Engineer: The target is a CMP/dCMP-type deaminase domain-containing protein from Pseudomonadota, possibly just one domain of it: MKWHYRFMELAKLVATWSKDTSTKTGAVIVGPDKEIRATGYNGFVRGVDDDVFERFERPTKYDFFEHAERNAVYNACLCGTCVKGCVLYATHFPCTDCTRAIIQSGIKLVVTNPLVIDKNTPHNTWRDRITYSEQMLKEAGVELMILPPQE

The starting design is a 69-residue minibinder: GLMEFFRKAESMTLEELLAERAELSREADRLFEEIKTSDDYDVLEELGMVYQMRGGIALAIERQEEEAQ

Predicted complex (target, then binder):
Amino acid sequence: MKWHYRFMELAKLVATWSKDTSTKTGAVIVGPDKEIRATGYNGFVRGVDDDVFERFERPTKYDFFEHAERNAVYNACLCGTCVKGCVLYATHFPCTDCTRAIIQSGIKLVVTNPLVIDKNTPHNTWRDRITYSEQMLKEAGVELMILPPQE
Amino acid sequence: GLMEFFRKAESMTLEELLAERAELSREADRLFEEIKTSDDYDVLEELGMVYQMRGGIALAIERQEEEAQ
Repeated sequence: MKWHYRFMELAKLVATWSKDTSTKTGAVIVGPDKEIRATGYNGFVRGVDDDVFERFERPTKYDFFEHAERNAVYNACLCGTCVKGCVLYATHFPCTDCTRAIIQSGIKLVVTNPLVIDKNTPHNTWRDRITYSEQMLKEAGVELMILPPQE
Repeated sequence: GLMEFFRKAESMTLEELLAERAELSREADRLFEEIKTSDDYDVLEELGMVYQMRGGIALAIERQEEEAQ
């Protein structure tokens, strides 16, 4: 199994730790010698009560949940671990918020899975999210790889 | 389809792979411009396909660079 697929499987495993009932996301940050430097999954920030069911309902949920990618970056920060020049594996395409965090932390490559287009989400919402994140990565010199599925 | 494309990529030279990556990047840019004026979800799906193809090319490039060292 190629290393990219191995680390993506680890990100998927980490995603299963999420309490999110709709979309569980995971992220793994890996150094140049293939050492794992941090992981993250989407969920409430550290210490905030995630047994209050009203906080899982939209729109309140958006105020309490942190994304897997940002959690991975902040977990590295918490441990004093540098992520400059690392690869970030994310189960889902990064939103613009996470894309800014990825760039500012010095990550050089983002590896993620193919987009799953949900037609219940407006077309212009998809367009703006995809184009702004991809444009920021391109301008910052951060490579984006969509990992093709294995059979 | 995609699997045939990825199989073909395994037989390309590094020069051919780099050219294919550039072409797929130009196609992605063209699709980005098209979605500014189109509400057709098929354009978004085409972009997703181009991203997957470019990912497969990137993997093939990495394999050849590792073999050359």

How does it sit on the target?

Analyst: The structures and binding effects here are all model predictions, and experiments might show otherwise. The binder's first helix lies by the target's tail, with Met3 against target Glu151 and Phe6 against target Pro148. On its second helix, Asp29 forms a salt bridge with target Lys138, while Phe32 and Ile35 meet the target helix carrying Arg127 and Thr131.

The third helix runs along the target. Binder Tyr41 and Leu44 sit around target His123, binder Tyr51 lies among target Leu115, Ile130, Glu134 and Ile146, and binder Leu59 nestles against target Tyr5, Met145, Leu147 and Pro148. Our edits are all in the binder, each judged against the working design, the best so far.

Engineer: True or false: F6L strengthens binding to the target.

Analyst: True, predicted binding improves. Leucine keeps the contact that phenylalanine makes with target Pro148, and binder Leu2 now reaches target Pro149. The smaller hydrophobic side chain may let the first helix settle against these prolines. F6L enters the working design.

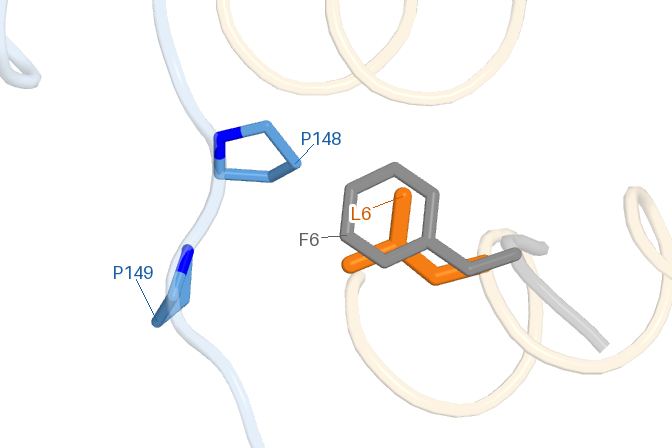
F6L is shown by target Pro148 and Pro149, with the old side chain gray, the new one orange and target residues blue. In every panel, a dashed line is a polar contact in that particular model; a bond that most other predictions lack is treated as absent in the text.

Engineer: If L2Q were made, would binding suffer?

Analyst: Yes, it is predicted to suffer. Leu2 rests on target Pro149, whereas glutamine finds no lasting partner. Binder Phe32 also loses target Ile130 and Glu134, and binder Tyr51 loses target Leu115. A polar amide is probably a poor match for the nonpolar proline ring. Leu2 stays.

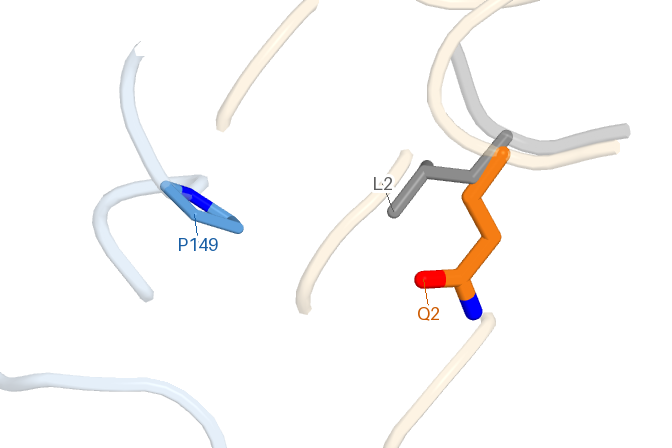
L2Q is shown beside target Pro149.

Engineer: How does the M3R mutant compare with the working design in affinity?

Analyst: It matches it closely in the predictions. Met3 touches target Glu151, but arginine makes no stable contact, despite the opposite charges. Binder Leu2 also slips off target Pro149, so losing that contact is not always costly. The edit is not kept.

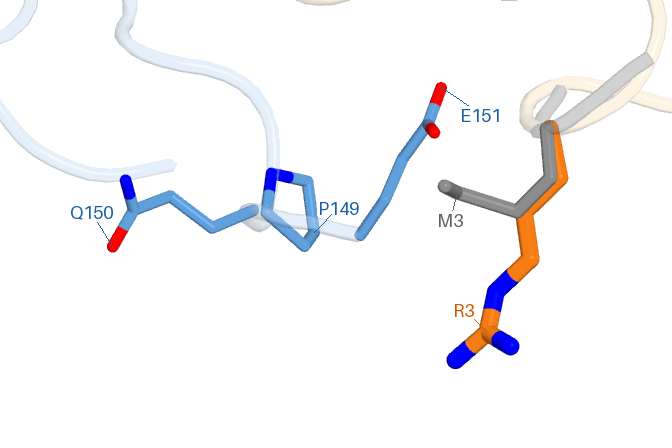
M3R is shown with target Pro149, Gln150 and Glu151.

Engineer: With I35E, would you call the result a stronger or weaker binder?

Analyst: Neither; predicted binding is comparable to before. Ile35 leans against target Arg127. Glutamate instead forms a salt bridge and a backbone hydrogen bond with it, and hydrogen-bonds to target His123. Binder Ser38 and Asp39 also engage that arginine, while binder Phe32 loses target Ile130. The new polar bonds may only repay the lost packing and the cost of shedding water. Ile35 remains.

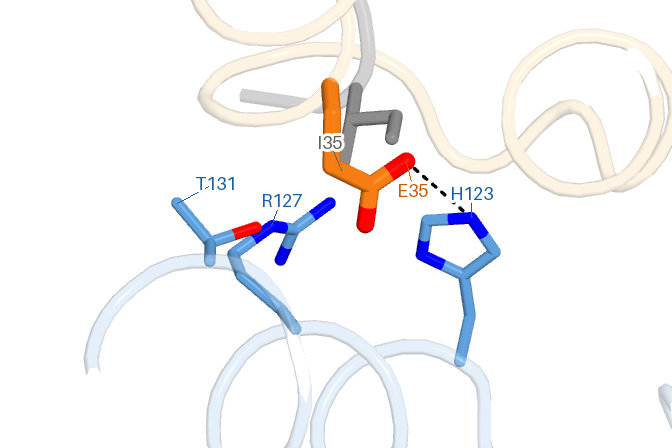
I35E is shown among target His123, Arg127 and Thr131.

Engineer: True or false: L47F tightens binding.

Analyst: False; computed binding is essentially unchanged. Leu47, on the third helix, only grazes target Ile130, and the larger ring makes full contact. But binder Phe32 trades that same isoleucine for target Gln135, binder Tyr51 trades target Leu115 for Leu144, and binder Leu44 loses target Ile117. The added bulk seems merely to redistribute the packing, and it is not adopted.

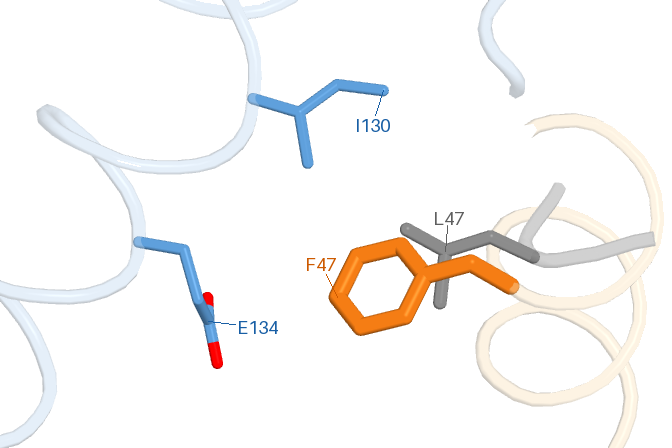
L47F is shown near target Ile130 and Glu134.

Engineer: Would D39T and E66L together hurt binding?

Analyst: No, it is expected to hold steady. In the loop before the third helix, threonine brushes target His123 just as aspartate does. Near the binder's end, Glu66 skims target Met1 and leucine makes no lasting contact. Both appear peripheral, and neither edit is kept.

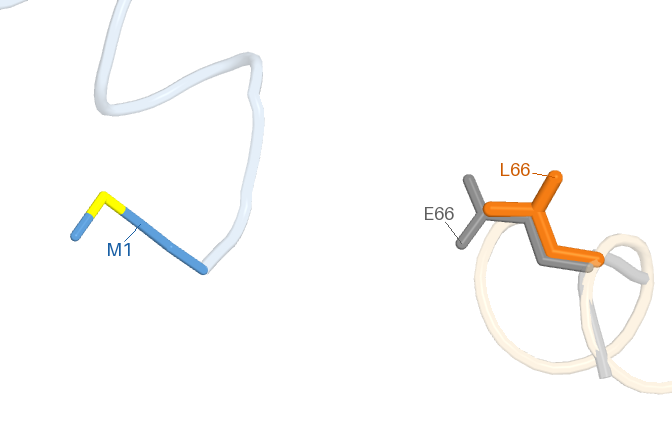
E66L is shown near target Met1.

Engineer: How does a mutant with Y41Q and L44V compare?

Analyst: Its predicted affinity is close to the working design's. Tyr41 lies against target Ile117, Lys119 and His123 and hydrogen-bonds to the backbone of Thr121 and His123; glutamine retains only Ile117. Valine keeps Leu44's contacts with target Ile117 and Trp126 but loses His123. Among other shifts, binder Ser38 and Asp39 pick up target Arg127. That may compensate, though the contacts do not fully explain why so much loss is tolerated. The working design is unchanged.

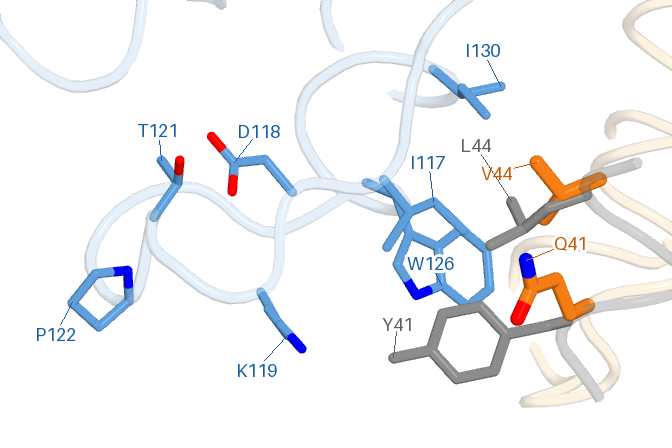
Y41Q and L44V are shown with target residues including Ile117, Lys119, Thr121 and Trp126.

Engineer: Does L44K give a stronger or weaker binder?

Analyst: Weaker, by prediction. Lysine still lies against target His123 and Trp126, and adds a hydrogen bond to the histidine, but gives up leucine's contact with target Ile117. Binder Ser38 and Tyr41 lose their backbone hydrogen bonds to target His123 and Thr121, respectively, although other contacts form. Since valine is tolerated in the previous mutant, the likely problem is putting a charge in a largely hydrophobic spot. Leu44 stays.

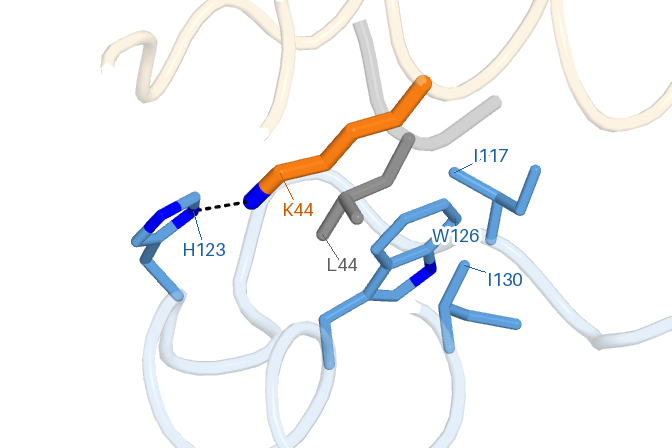
L44K is shown among target Ile117, His123, Trp126 and Ile130.

Engineer: True or false: R7Y, F32Y and Q52D together strengthen binding.

Analyst: False; modelled binding gets weaker. Tyrosine at position 7 gives up arginine's salt bridge with target Glu151 for a glancing touch. At 32, tyrosine gains a hydrogen bond to target Glu134 but loses phenylalanine's contact with target Ile130. Asp52 meets target Pro114 as glutamine does. The lost salt bridge, the lost packing or a charge beside the proline could each be responsible. None is carried forward.

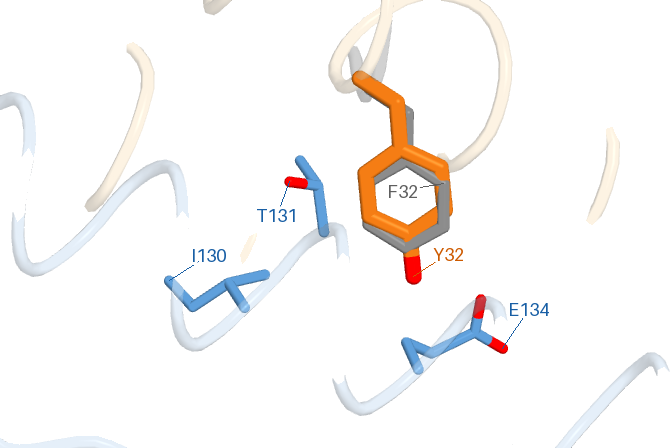
F32Y is shown with target Ile130, Thr131 and Glu134.

Engineer: If D29E, Y41E and E62S were made, would binding suffer?

Analyst: Yes, the prediction is that it would. Glu29 preserves the salt bridge with target Lys138. Glu41 replaces tyrosine's packing and backbone hydrogen bonds with a salt bridge to target Lys119, and Ser62 loses glutamate's hydrogen bond to target His4. Binder Ser38 and Leu44 also let go of target His123. Glutamine is tolerated at 41 alongside L44V, so losing the ring may not be the whole explanation; the new charge or the loss at 62 may matter. All three are dropped.

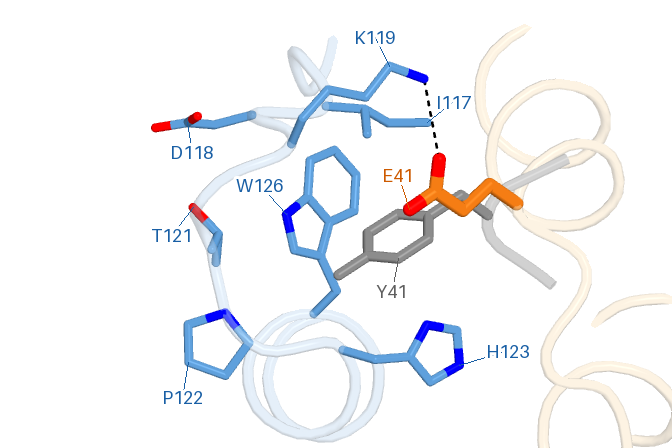
Y41E is shown with target residues including Ile117, Lys119, His123 and Trp126.

Engineer: How does the mutant with D39P and G48N compare in affinity?

Analyst: It is predicted to outperform the working design. Proline, like aspartate, only brushes target His123. Gly48, in the middle of the third helix, hardly reaches target Leu115, but asparagine fits against target Pro114 and Leu115 and hydrogen-bonds to the Leu115 backbone. Filling that gap while satisfying a backbone polar group is a plausible source of the gain, though proline could help by stiffening the binder's loop. Both join the working design.

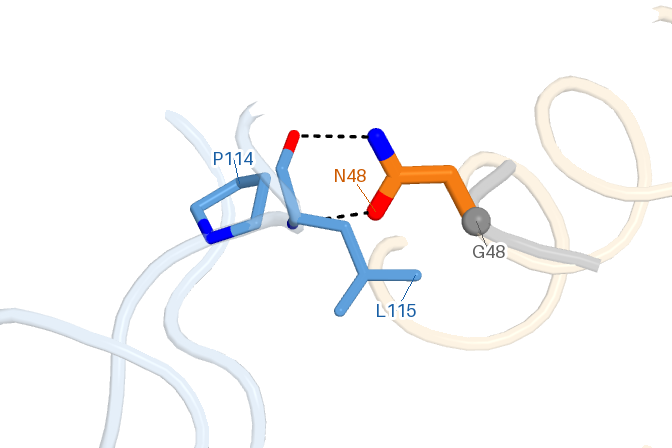
G48N is shown beside target Pro114 and Leu115.

Engineer: Would you call L59Y stronger or weaker?

Analyst: Much weaker, in the predictions. Leu59 sits among target His4, Tyr5, Met145, Leu147 and Pro148, and tyrosine keeps only Tyr5. Binder Tyr51 gains target Ile130, evidently too little to compensate. The pocket seems to suit a compact aliphatic side chain and to lack room for a long, rigid ring with a hydroxyl. Leu59 stays.

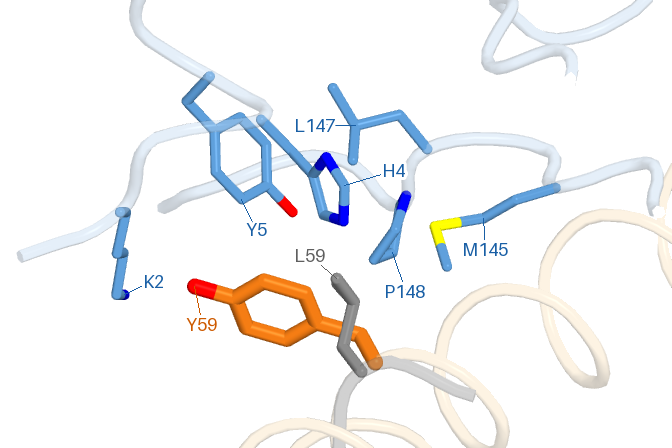
L59Y is shown with target residues including His4, Tyr5, Met145, Leu147 and Pro148.

Engineer: True or false: E45Q improves binding.

Analyst: False; predicted binding hardly moves. Glu45 touches target Ile117 and glutamine does not, while binder Leu59 loses target Leu147. Neither the charge nor the contact at 45 appears to contribute much. The edit is left out.

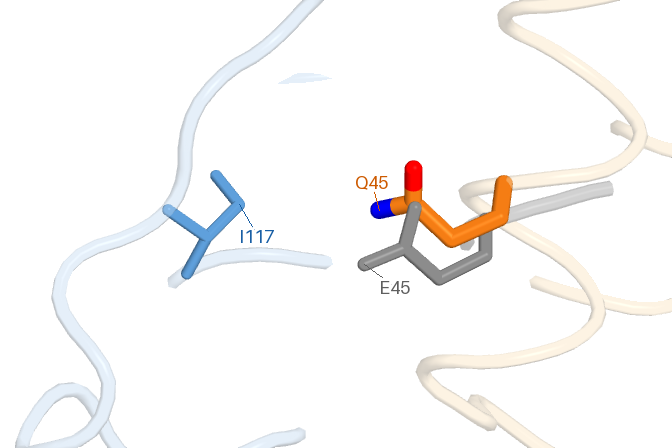
E45Q is shown near target Ile117.

Engineer: Would binding suffer with M3A, E20Y and N48A?

Analyst: Yes, a large drop is predicted. Ala3 loses methionine's contact with target Glu151, and binder Leu2 loses target Pro149. Position 20 stays clear of the target with either residue. Ala48 still touches target Leu115 but lacks asparagine's backbone hydrogen bond and its contact with target Pro114. M3R sheds the same first-helix contacts at no evident cost, so N48A is the leading suspect, although it is not isolated. None is kept.

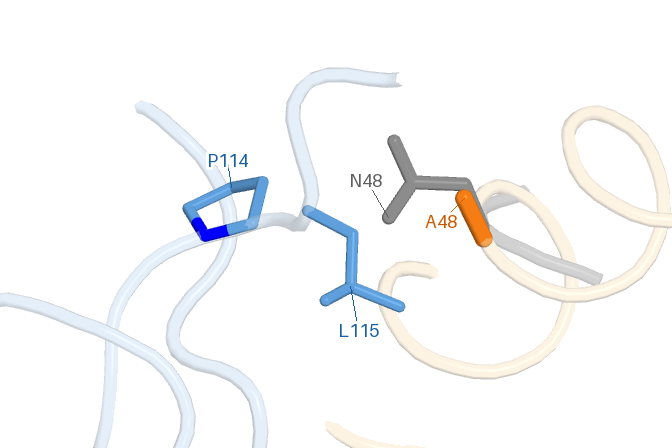
N48A is shown beside target Pro114 and Leu115.

Engineer: How does the combination of E15D, A28V and F32I compare?

Analyst: It comes out ahead in predicted affinity. Position 15 is away from the target before and after. Val28 just reaches target Glu134, which alanine does not. Ile32 keeps phenylalanine's contacts with target Thr131 and Glu134 but loses Ile130, and binder Ile35 gains target Thr131. Smaller bulk at 32 may let the two helices sit closer, yet binder Asp29 now lies near the like-charged target Glu134, so the contacts give no clear explanation. All three edits enter the working design.

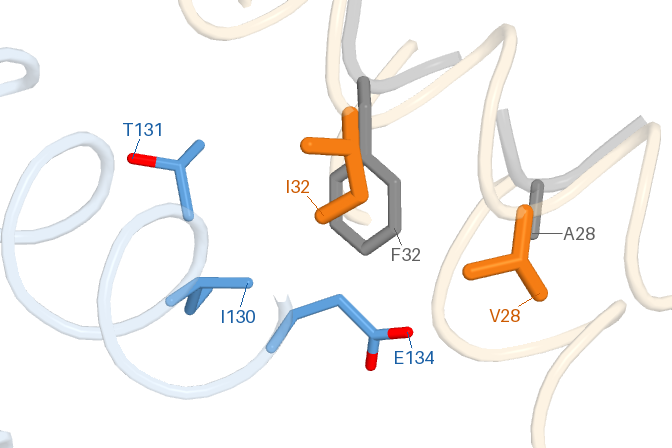
F32I and A28V are shown with target Ile130, Thr131 and Glu134.

Engineer: With I35Q and P39N, is the binder stronger or weaker?

Analyst: Neither; computed binding is comparable. Gln35 keeps isoleucine's contact with target Arg127, loses Thr131 and hydrogen-bonds to His123. Pro39 by now rests against that histidine, while asparagine only grazes it. Binder Ser38, Asp40 and Tyr41 add backbone hydrogen bonds with it, and binder Tyr51 loses target Leu115. As with I35E, polar bonds seem to replace packing with no net gain. These edits are not adopted.

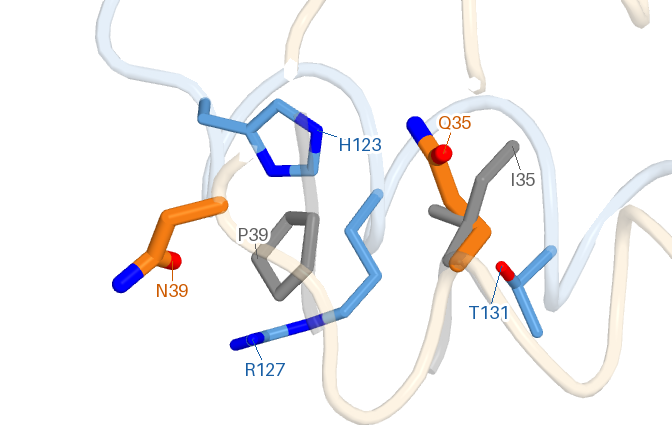
I35Q and P39N are shown with target His123, Arg127 and Thr131.

Engineer: Which design is best overall?

Analyst: The one carrying F6L, E15D, A28V, F32I, D39P and G48N. It is predicted to bind far better than the start, with a confidently modelled interface. Its sequence is: GLMEFLRKAESMTLDELLAERAELSREVDRLIEEIKTSPDYDVLEELNMVYQMRGGIALAIERQEEEAQ

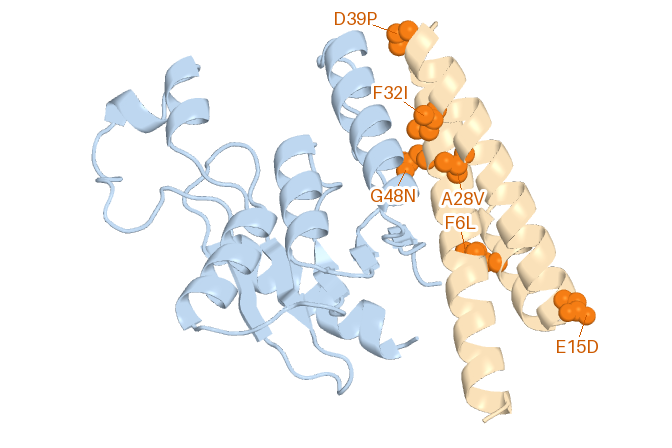
The final complex is shown with the target pale blue, the binder pale orange and the side chains that differ from the start as orange spheres.

Engineer: So what does this target want from a binder?

Analyst: The predictions favor snug, modestly sized hydrophobic side chains: leucine at 59 in the pocket by target Tyr5 and Met145, leucines at 2 and 6 against the target's tail prolines, and leucine or perhaps valine at 44 by target Trp126. They also favor asparagine at 48, bonded to the target's Leu115 backbone, and isoleucine at 32 with valine at 28, though that evidence comes from combined edits. Binder Tyr41, Tyr51, Asp29 and Glu62 also hold the modelled interface, but their individual worth is unresolved.

The predictions argue against tyrosine at 59, lysine at 44, glutamine at 2 and probably alanine at 48. Positions 3, 35, 39 and 45 look more forgiving, and extra hydrogen bonds or salt bridges around target His123 and Arg127 bring no predicted gain when they come at the expense of packing.